Scientist: The target is a nuclear transport factor 2 family protein from Bacteroidota.

Target sequence: MKHFILAFSFFVSIAVAAQVRTTPDSIAVKSISGIVNKMLDILSGEKGKIRDWNALSNLFLSTATFTCLNHPNDSMPKAVETVSLTEFIQLLHDEYYENGYLEYETGSVINQYNGIATVFQSFYGKDSEDKEERGINTYQLVFFDSRWWIASVLWTTASNGVAIPKKYLKKYVFGRTDTKKP

Starting minibinder: DKSFAITMARILFGGYGFGSPRRIYRILRRAYEKTKDPAEIAALMRRFANPDEYDPEMRALLKELEEDQ

Predicted starting complex, target first:
């Protein structure tokens, strides 16, 4: 009895760990919040995590673009860089991400209408050197083929000292989620 | 491909703010190895790294870039 209780506690611990899971792709892409947070879940990982690149790629239209507005500092010009989905995946193979990276949502504003949506998502990020950053990811999305797809990502950070407005540090959803025709 | 290596370096610098001097050095070194373009790497270095904060590795890289031009 005591040995079964200990072994049972071990199985319960394993079962609890198995129940702590990331959202499957098939569920994540059914909601706007689900798909944009699935992207961050895939980006995040301890050093040595093998990322599911097929799962990441399947969140996006094949034509998706990824645009960053850079603020190097107050005395240097802004820059805009745009990459394709293939190039974005190549970027994520850099040691910057492979050595450990954490990014999670700290708030969002979702606007939706008749199968399209926009998101302003505030985030917290921390790299493998414990450097912290905050910013806004923005998304354009389409609902088609019974799921959401990310058509574009545009992001910037608060590195130039411009604070994230409080409205982006909460969760707001505007518009209907259903596909009912008007 | 050479253009993509420079684009990647710019995104890594700007999208996540300033890295440590070691992080900045490694990004610049990888970009230089792929591009073999000392002028472009020196331009990135001046744009994204504060010369008052260059550590010995960054100063050695700058010297190497200047000699290779």
């Amino acid at each position: 009895m005591k040995h079964f209780i200990l072994a049972f506690s071990f199985f319960v611990s394993i079962a609890v760990a198995a129940q702590v899971r990331t959202t499957p792709d098939s569920i994540a892409v059914k909601s706007i919040s689900g798909i944009v947070n699935k992207m961050l879940d895939i980006l995040s990982g301890e050093k040595g995590k093998i990322r599911d690149w097929n799962a990441l790629s399947n969140l996006f239209l094949s034509t998706a673009t990824f645009t960053c507005l850079n603020h190097p500092n107050d005395s240097m010009p802004k820059a805009v860089e745009t990459v394709s989905l293939t190039e974005f995946i190549q970027l994520l193979h850099d040691e910057y991400y492979e050595n450990g990276y954490l990014e999670y949502e700290t708030g969002s504003v979702i606007n939706q209408y008749n199968g399209i949506a926009t998101v302003f998502q505030s985030f917290y990020g921390k790299d493998s050197e414990d450097k912290e950053e905050r910013g806004i990811n923005t998304y354009q999305l389409v609902f088609f083929d019974s799921r959401w797809w990310i058509a574009s990502v545009l992001w910037t950070t608060a590195s130039n000292g411009v604070a994230i407005p409080k409205k982006y540090l909460k969760k707001y959803v505007f518009g209907r989620t259903d596909t009912k025709k008007p | 491909d050479k253009s993509f290596a420079i684009t990647m370096a710019r995104i890594l610098f700007g999208g996540y703010g300033f890295g440590s001097p070691r992080r900045i050095y490694r990004i610049l070194r990888r970009a230089y190895e792929k591009t073999k373009d000392p002028a472009e790497i020196a331009a990135l270095m001046r744009r994204f790294a504060n010369p008052d904060e260059y550590d010995p590795e960054m100063r050695a890289l700058l010297k190497e870039l200047e000699e290779d031009q």

Colleague: All the structures and binding effects here are computed estimates, and none has been tested by experiment.

Scientist: What happens in the first round, with binder swaps R26E and R47L?

Colleague: They are predicted to weaken binding. R26 had a salt bridge to target E95, while R47 only grazed the target's M76 to A79 stretch. The variant has no reliable placement. Glutamate could repel E95, but the two swaps aren't separated. We keep the starting design as the parent sequence.

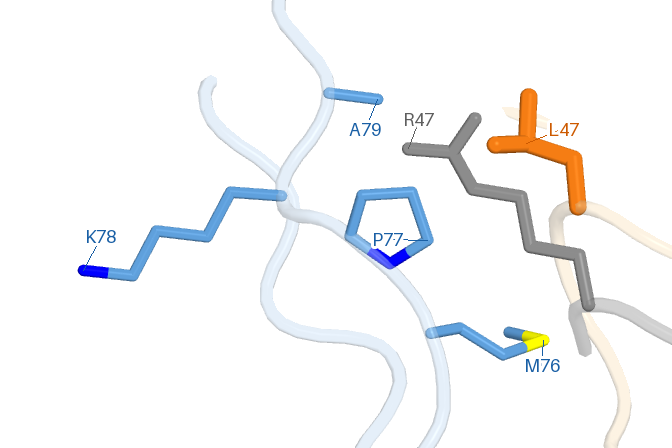
R47L near target M76, P77, K78 and A79, with the old side chain gray, the new one orange and target residues blue. Only one of the repeated predictions is pictured each time, with dashes for its possible hydrogen bonds; the description keeps to bonds found in a majority of the models.

Scientist: How about F18N with R26K?

Colleague: This pair is predicted to be harmless, with no real gain, so the parent sequence stays. In the binder's loop, F18 rested on target P72, whereas N18 just brushes target N73. Lysine preserves the salt bridge to target E95, suggesting that either positive side chain can serve at 26.

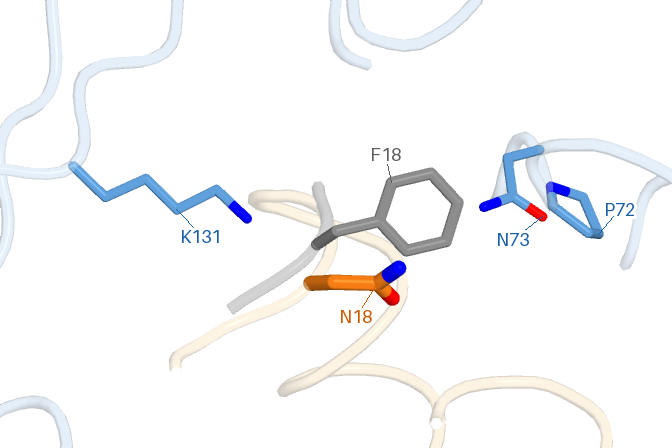
F18N with target P72, N73 and K131.

Scientist: And R23Q with F48A?

Colleague: Predicted binding is about unchanged, and neither swap is kept. Q23 still lies against target E129 but loses arginine's contact with Y96. Alanine at 48 no longer reaches target P72. Those contacts seem dispensable in this setting.

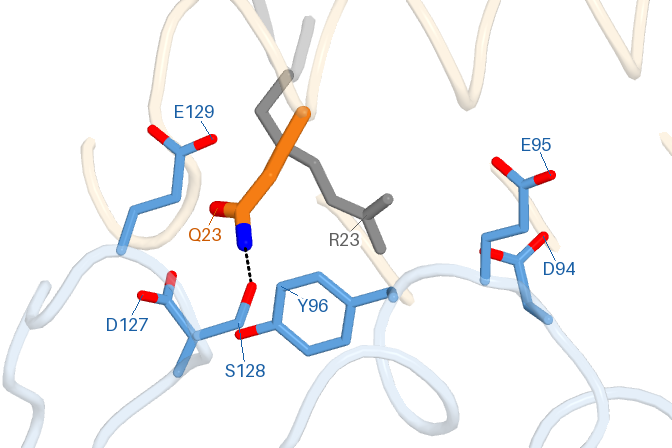
R23Q with target E95, Y96 and E129.

Scientist: What do M8Q and R30Q do?

Colleague: They are predicted to be harmful, so both are dropped. M8 leaned on target L91, and R30 formed salt bridges with target D94 and E95. The variant's position is uncertain. Losing a positive charge beside two acids is a plausible cause, though M8Q may contribute.

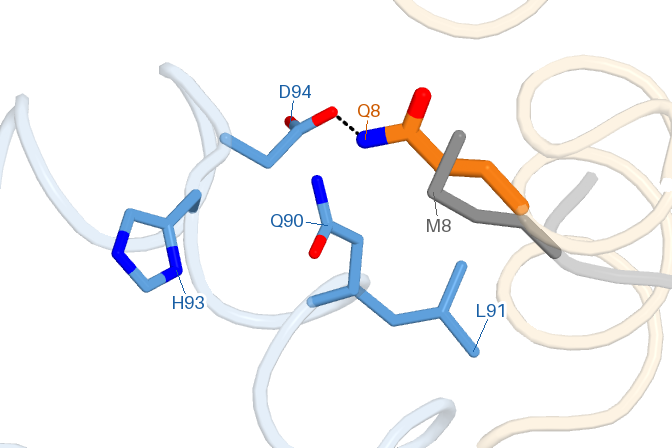
M8Q with target Q90, L91 and D94.

Scientist: Suppose F18N comes with F48Y?

Colleague: That is predicted to strengthen binding, and both swaps enter the parent sequence. N18 trades phenylalanine's contact with target P72 for one with K131. Y48 keeps an aromatic ring against target P72 and adds a hydroxyl. F18N brought no gain alongside R26K, which hints at a role for tyrosine without isolating it.

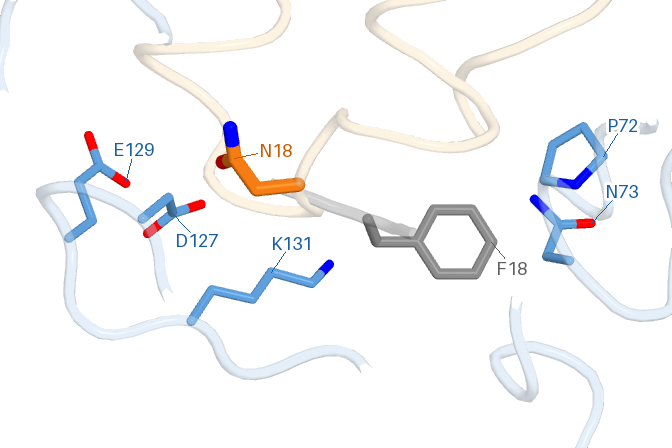
F18N with target P72, N73, E129 and K131.

Scientist: What about Y16D and R23H?

Colleague: They are predicted to weaken binding greatly and are discarded. Y16 sat against target Y96, as did R23, which also formed salt bridges with target D127 and E129. No dependable arrangement emerges for the variant. Since glutamine was tolerated at 23 earlier, I suspect the aspartate, a charge placed beside an aromatic surface.

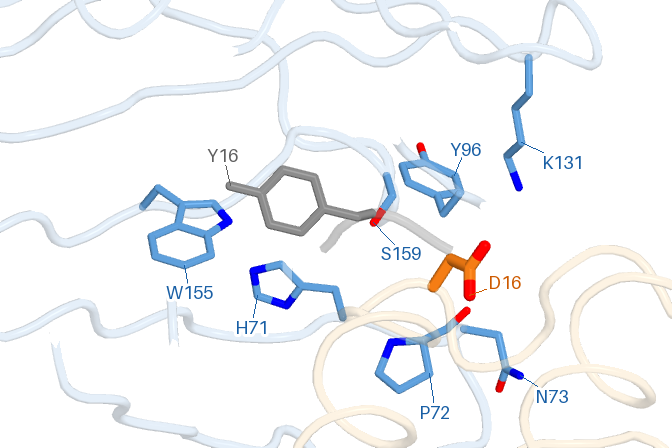
Y16D, overlaid on the earlier design's pose, with target Y96, K131 and W155.

Scientist: Next, M8Q with Y16M?

Colleague: This combination is predicted to be harmful, so the parent sequence stands. Q8 retains methionine's contact with target L91 and hydrogen bonds to its backbone. M16 keeps tyrosine's contact with target Y96 and reaches Y101, G125, K126 and E133. However, the binder shifts, separating its I11 from target C68 and its L12 from target L91. Those hydrophobic losses may outweigh the additions.

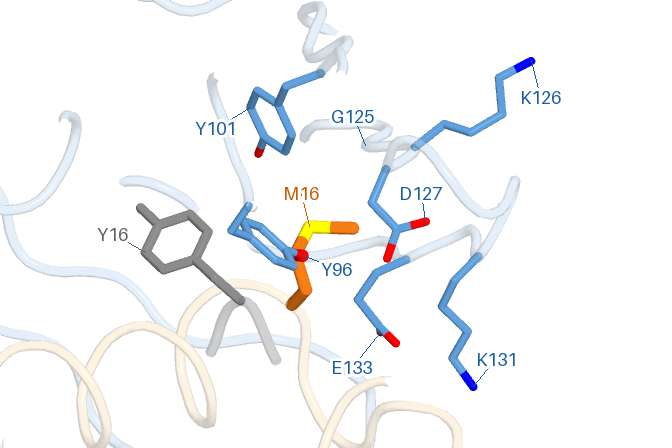
Y16M with target Y96, Y101, K126 and E133.

Scientist: How do F4L and A43E fare?

Colleague: They are predicted to be helpful, and both carry forward. F4 touched target E87 and Q90, while the smaller leucine touches only E87. Neither alanine nor glutamate at binder position 43 makes a lasting target contact. The contacts don't explain this gain.

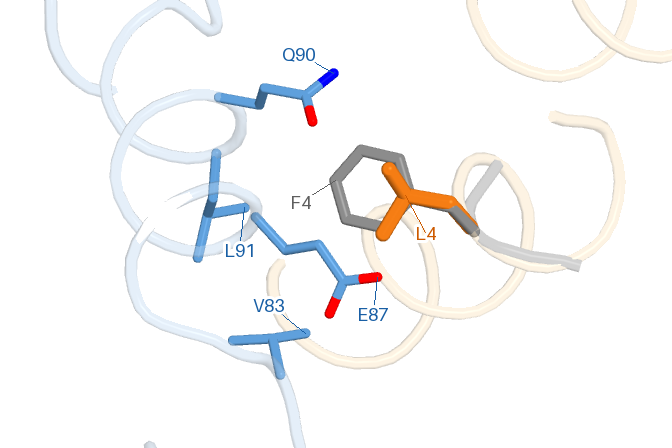
F4L with target E87, Q90 and L91.

Scientist: What if Y16M is paired with G19L?

Colleague: The pair is predicted to strengthen binding and joins the parent sequence. M16 gives up tyrosine's hydrogen bond to target Y101 but stays against Y96 and Y101. G19 hardly reached target K131, whereas leucine rests on Y96. Binder R23 loses a contact with target E129, but binder I11 gains target V83 and W155, and the backbone of binder G15 hydrogen bonds to W155. Fuller hydrophobic coverage may explain the gain. Y16M was in a losing pair earlier, so context seems to matter.

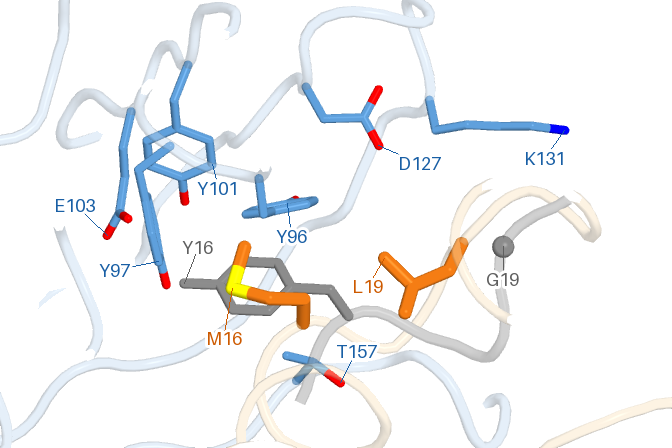
Y16M and G19L with target Y96, Y97, Y101 and K131.

Scientist: And M8Q together with A31L?

Colleague: These are predicted to be helpful, and we keep both. M8 lay against target E87, Q90 and L91. Glutamine holds on to L91 while hydrogen bonding to Q90 and the backbone of E87, so its amide appears to suit this partly polar patch. Binder Y48 also gains contact and a hydrogen bond with target N70. Position 31 has no steady target contact either way, yet L31 could contribute, especially as M8Q featured in earlier losses.

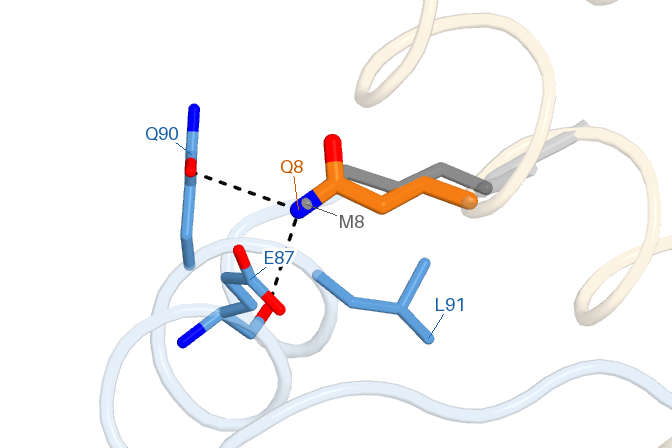
M8Q with target E87, Q90 and L91.

Scientist: What comes of Q8E and I11V?

Colleague: They are predicted to weaken binding sharply, so neither stays. E8 loses glutamine's hydrogen bonds and puts a negative charge near target E87. V11 retains isoleucine's contacts with target E81, V83, L91 and W155 and adds C68. Repulsion looks the likelier cause, though the shorter valine may also cost something.

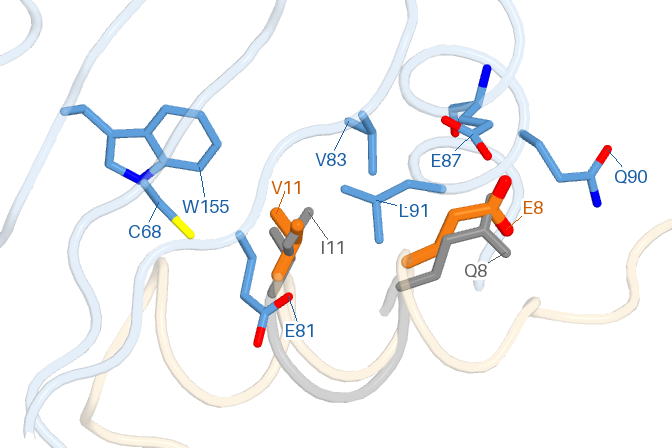
I11V and Q8E with target E81, V83, E87, L91 and W155.

Scientist: What about T7R with Y48H?

Colleague: That round is predicted to be harmful and is set aside. T7 scarcely met the target, while arginine forms a salt bridge with its E87 and a hydrogen bond to its T82 backbone. H48 keeps target P72 but loses tyrosine's contact and hydrogen bond with N70. Binder A49 also loses its backbone hydrogen bond to target N73. The new salt bridge apparently cannot make up for loosening this loop's hold.

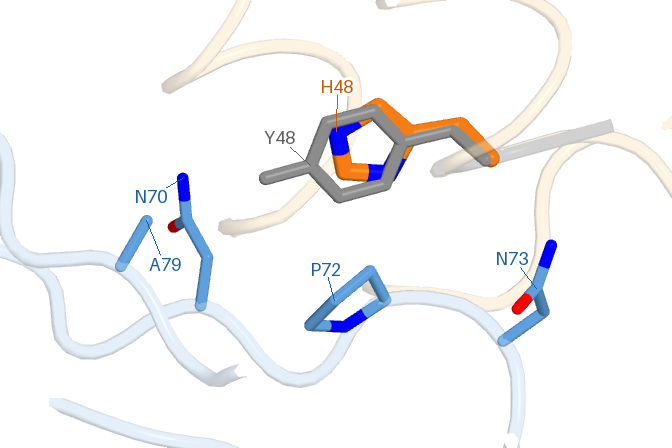
Y48H with target N70, P72 and N73.

Scientist: How does L12W with R46Q turn out?

Colleague: It is predicted to be very harmful, leaving the parent sequence in place. L12 nestled among target L91, D94 and Y96, but tryptophan keeps only D94. Q46 loses the backbone hydrogen bond that R46 made to target N73. Binder I11 also comes away from target V83 and L91. The large ring may fit poorly, although both swaps remove contacts.

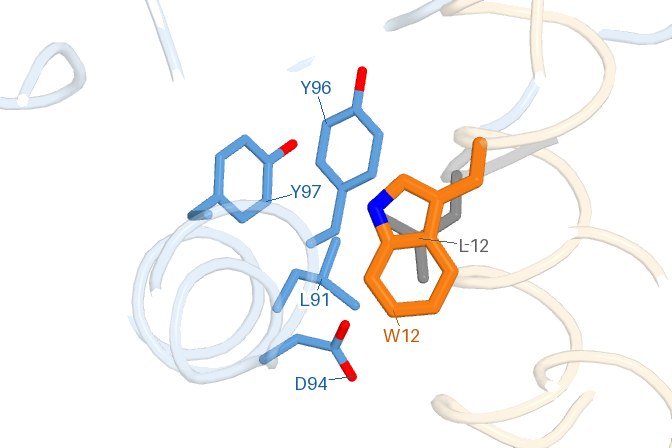
L12W with target L91, D94, Y96 and Y97.

Scientist: And L12F with N18Y?

Colleague: These too are predicted to weaken binding substantially, and are dropped. F12 touches target D94, Y96 and Y97 but loses leucine's contact with L91. Y18 stays by target K131 without asparagine's hydrogen bond to the E132 backbone. Binder I11 again leaves target V83 and L91. Both aromatic replacements at 12 lose L91, suggesting that leucine's shape fits better.

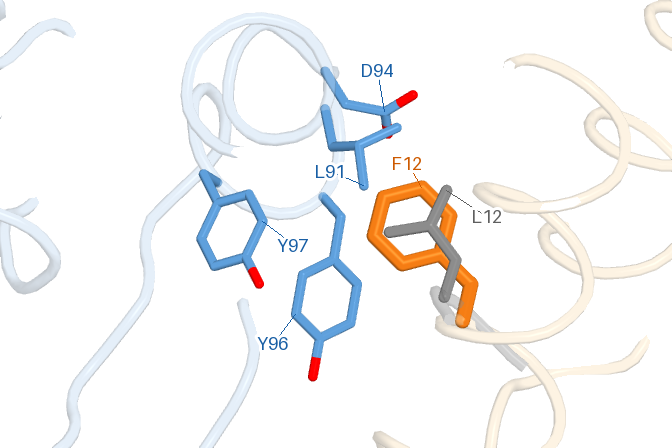
L12F with target L91, D94, Y96 and Y97.

Scientist: What do G14M and R23L do?

Colleague: They are predicted to be strongly harmful, so we keep neither. G14 lightly touched target N70 and T157. R23 lay against target Y96, hydrogen bonded to S128 and formed a salt bridge with E129. The variant cannot be placed reliably. Methionine may crowd the space glycine left open, and leucine cannot make arginine's polar bonds. Either could matter.

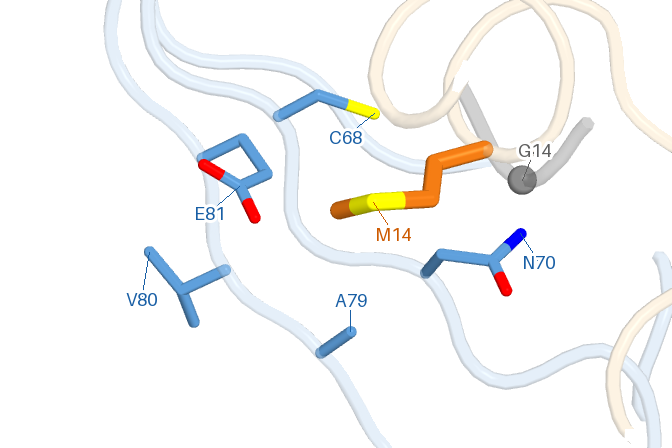
G14M with target C68, N70 and E81.

Scientist: How about L4G and I11F?

Colleague: The swaps are predicted to weaken binding severely and are rejected. Glycine loses leucine's contact with target E87 and may destabilize the binder's first helix. F11 keeps target V83, L91 and W155, exchanging E81 for F88. Elsewhere, binder Q8, L12 and R30 lose their links to target E87, Y96 and E95, respectively. The bulkier ring may disturb how the helices sit.

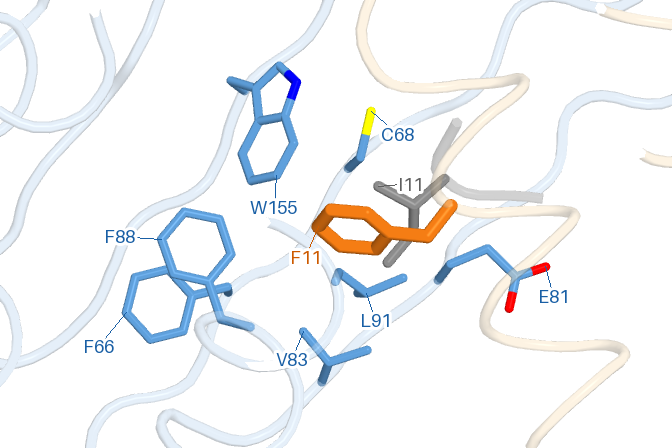
I11F with target V83, F88, L91 and W155.

Scientist: What happens with S3D and R46Y?

Colleague: They are predicted to be harmful, and the parent sequence holds. Position 3 has no steady target contact before or after, and Y46 preserves the backbone hydrogen bond to target N73. Still, binder I11 loses target V83 and L91. Both swaps make the binder more negative, possibly a drawback against this acidic surface, but their own contacts don't explain the result.

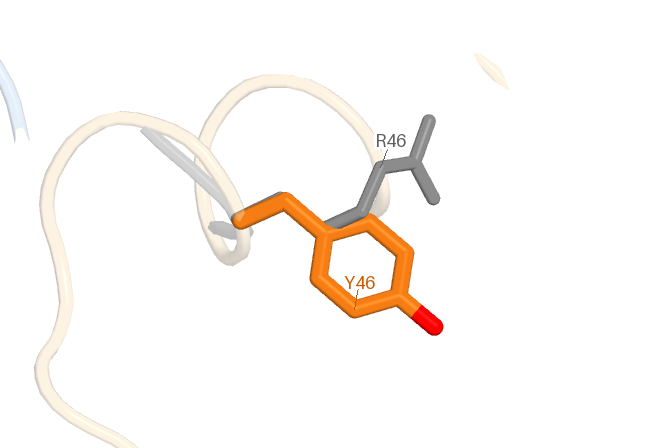
R46Y, with no target residue close enough to be drawn.

Scientist: And L12I with M16V?

Colleague: This pair is predicted to weaken binding and isn't kept. I12 retains leucine's contacts with target L91, D94 and Y96. V16 still touches target Y96 but lacks methionine's reach to Y101. That loss may matter, as may the lower helix preference of both beta-branched residues.

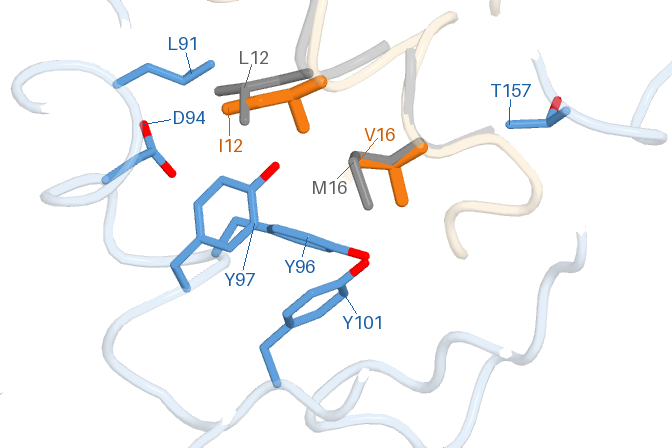
M16V and L12I with target L91, D94, Y96 and Y101.

Scientist: Which design comes out best overall?

Colleague: The one from round ten, carrying F4L, M8Q, Y16M, F18N, G19L, A31L, A43E and F48Y. It is predicted to bind far more strongly than the starting design, and its modeled interface is confident.

Final sequence: DKSLAITQARILFGGMGNLSPRRIYRILRRLYEKTKDPAEIAELMRRYANPDEYDPEMRALLKELEEDQ

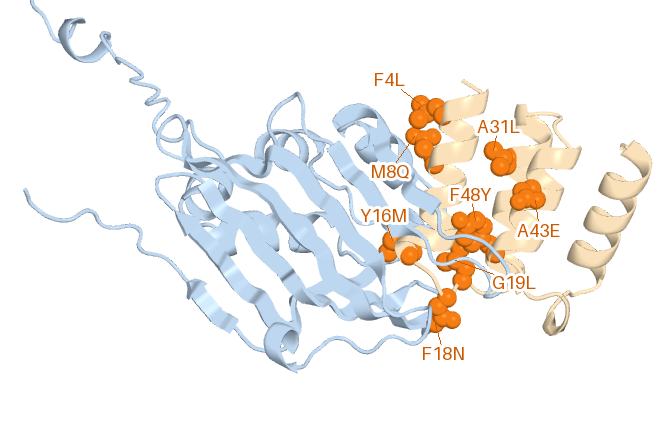
The whole final complex, with the target pale blue, the binder pale orange and side chains that differ from the start as orange spheres.

Scientist: So what does this target want from a binder?

Colleague: The predictions favor an aliphatic center, with binder I11 against target V83, L91 and W155, L12 against L91 and Y96, and M16 and L19 over Y96, with methionine also reaching Y101.

Around that center, they favor neutral amides at binder positions 8, beside target E87 and Q90, and 18, beside target K131 and E132. Binder Y48 supplies a ring for target P72 and a hydrogen bond for N70, while the neighboring binder backbone holds target N73. Positive side chains meet the target's acids: binder R10 pairs with E81, R22 and R23 with E129, R26 with E95, and R30 with D94 and E95.

They disfavor negative charges at binder positions 8, 16 and 26, aromatic rings at 11 and 12, and replacing glycine at 14 with something bulky. Because the swaps all come in pairs, each of these single-position preferences remains an inference.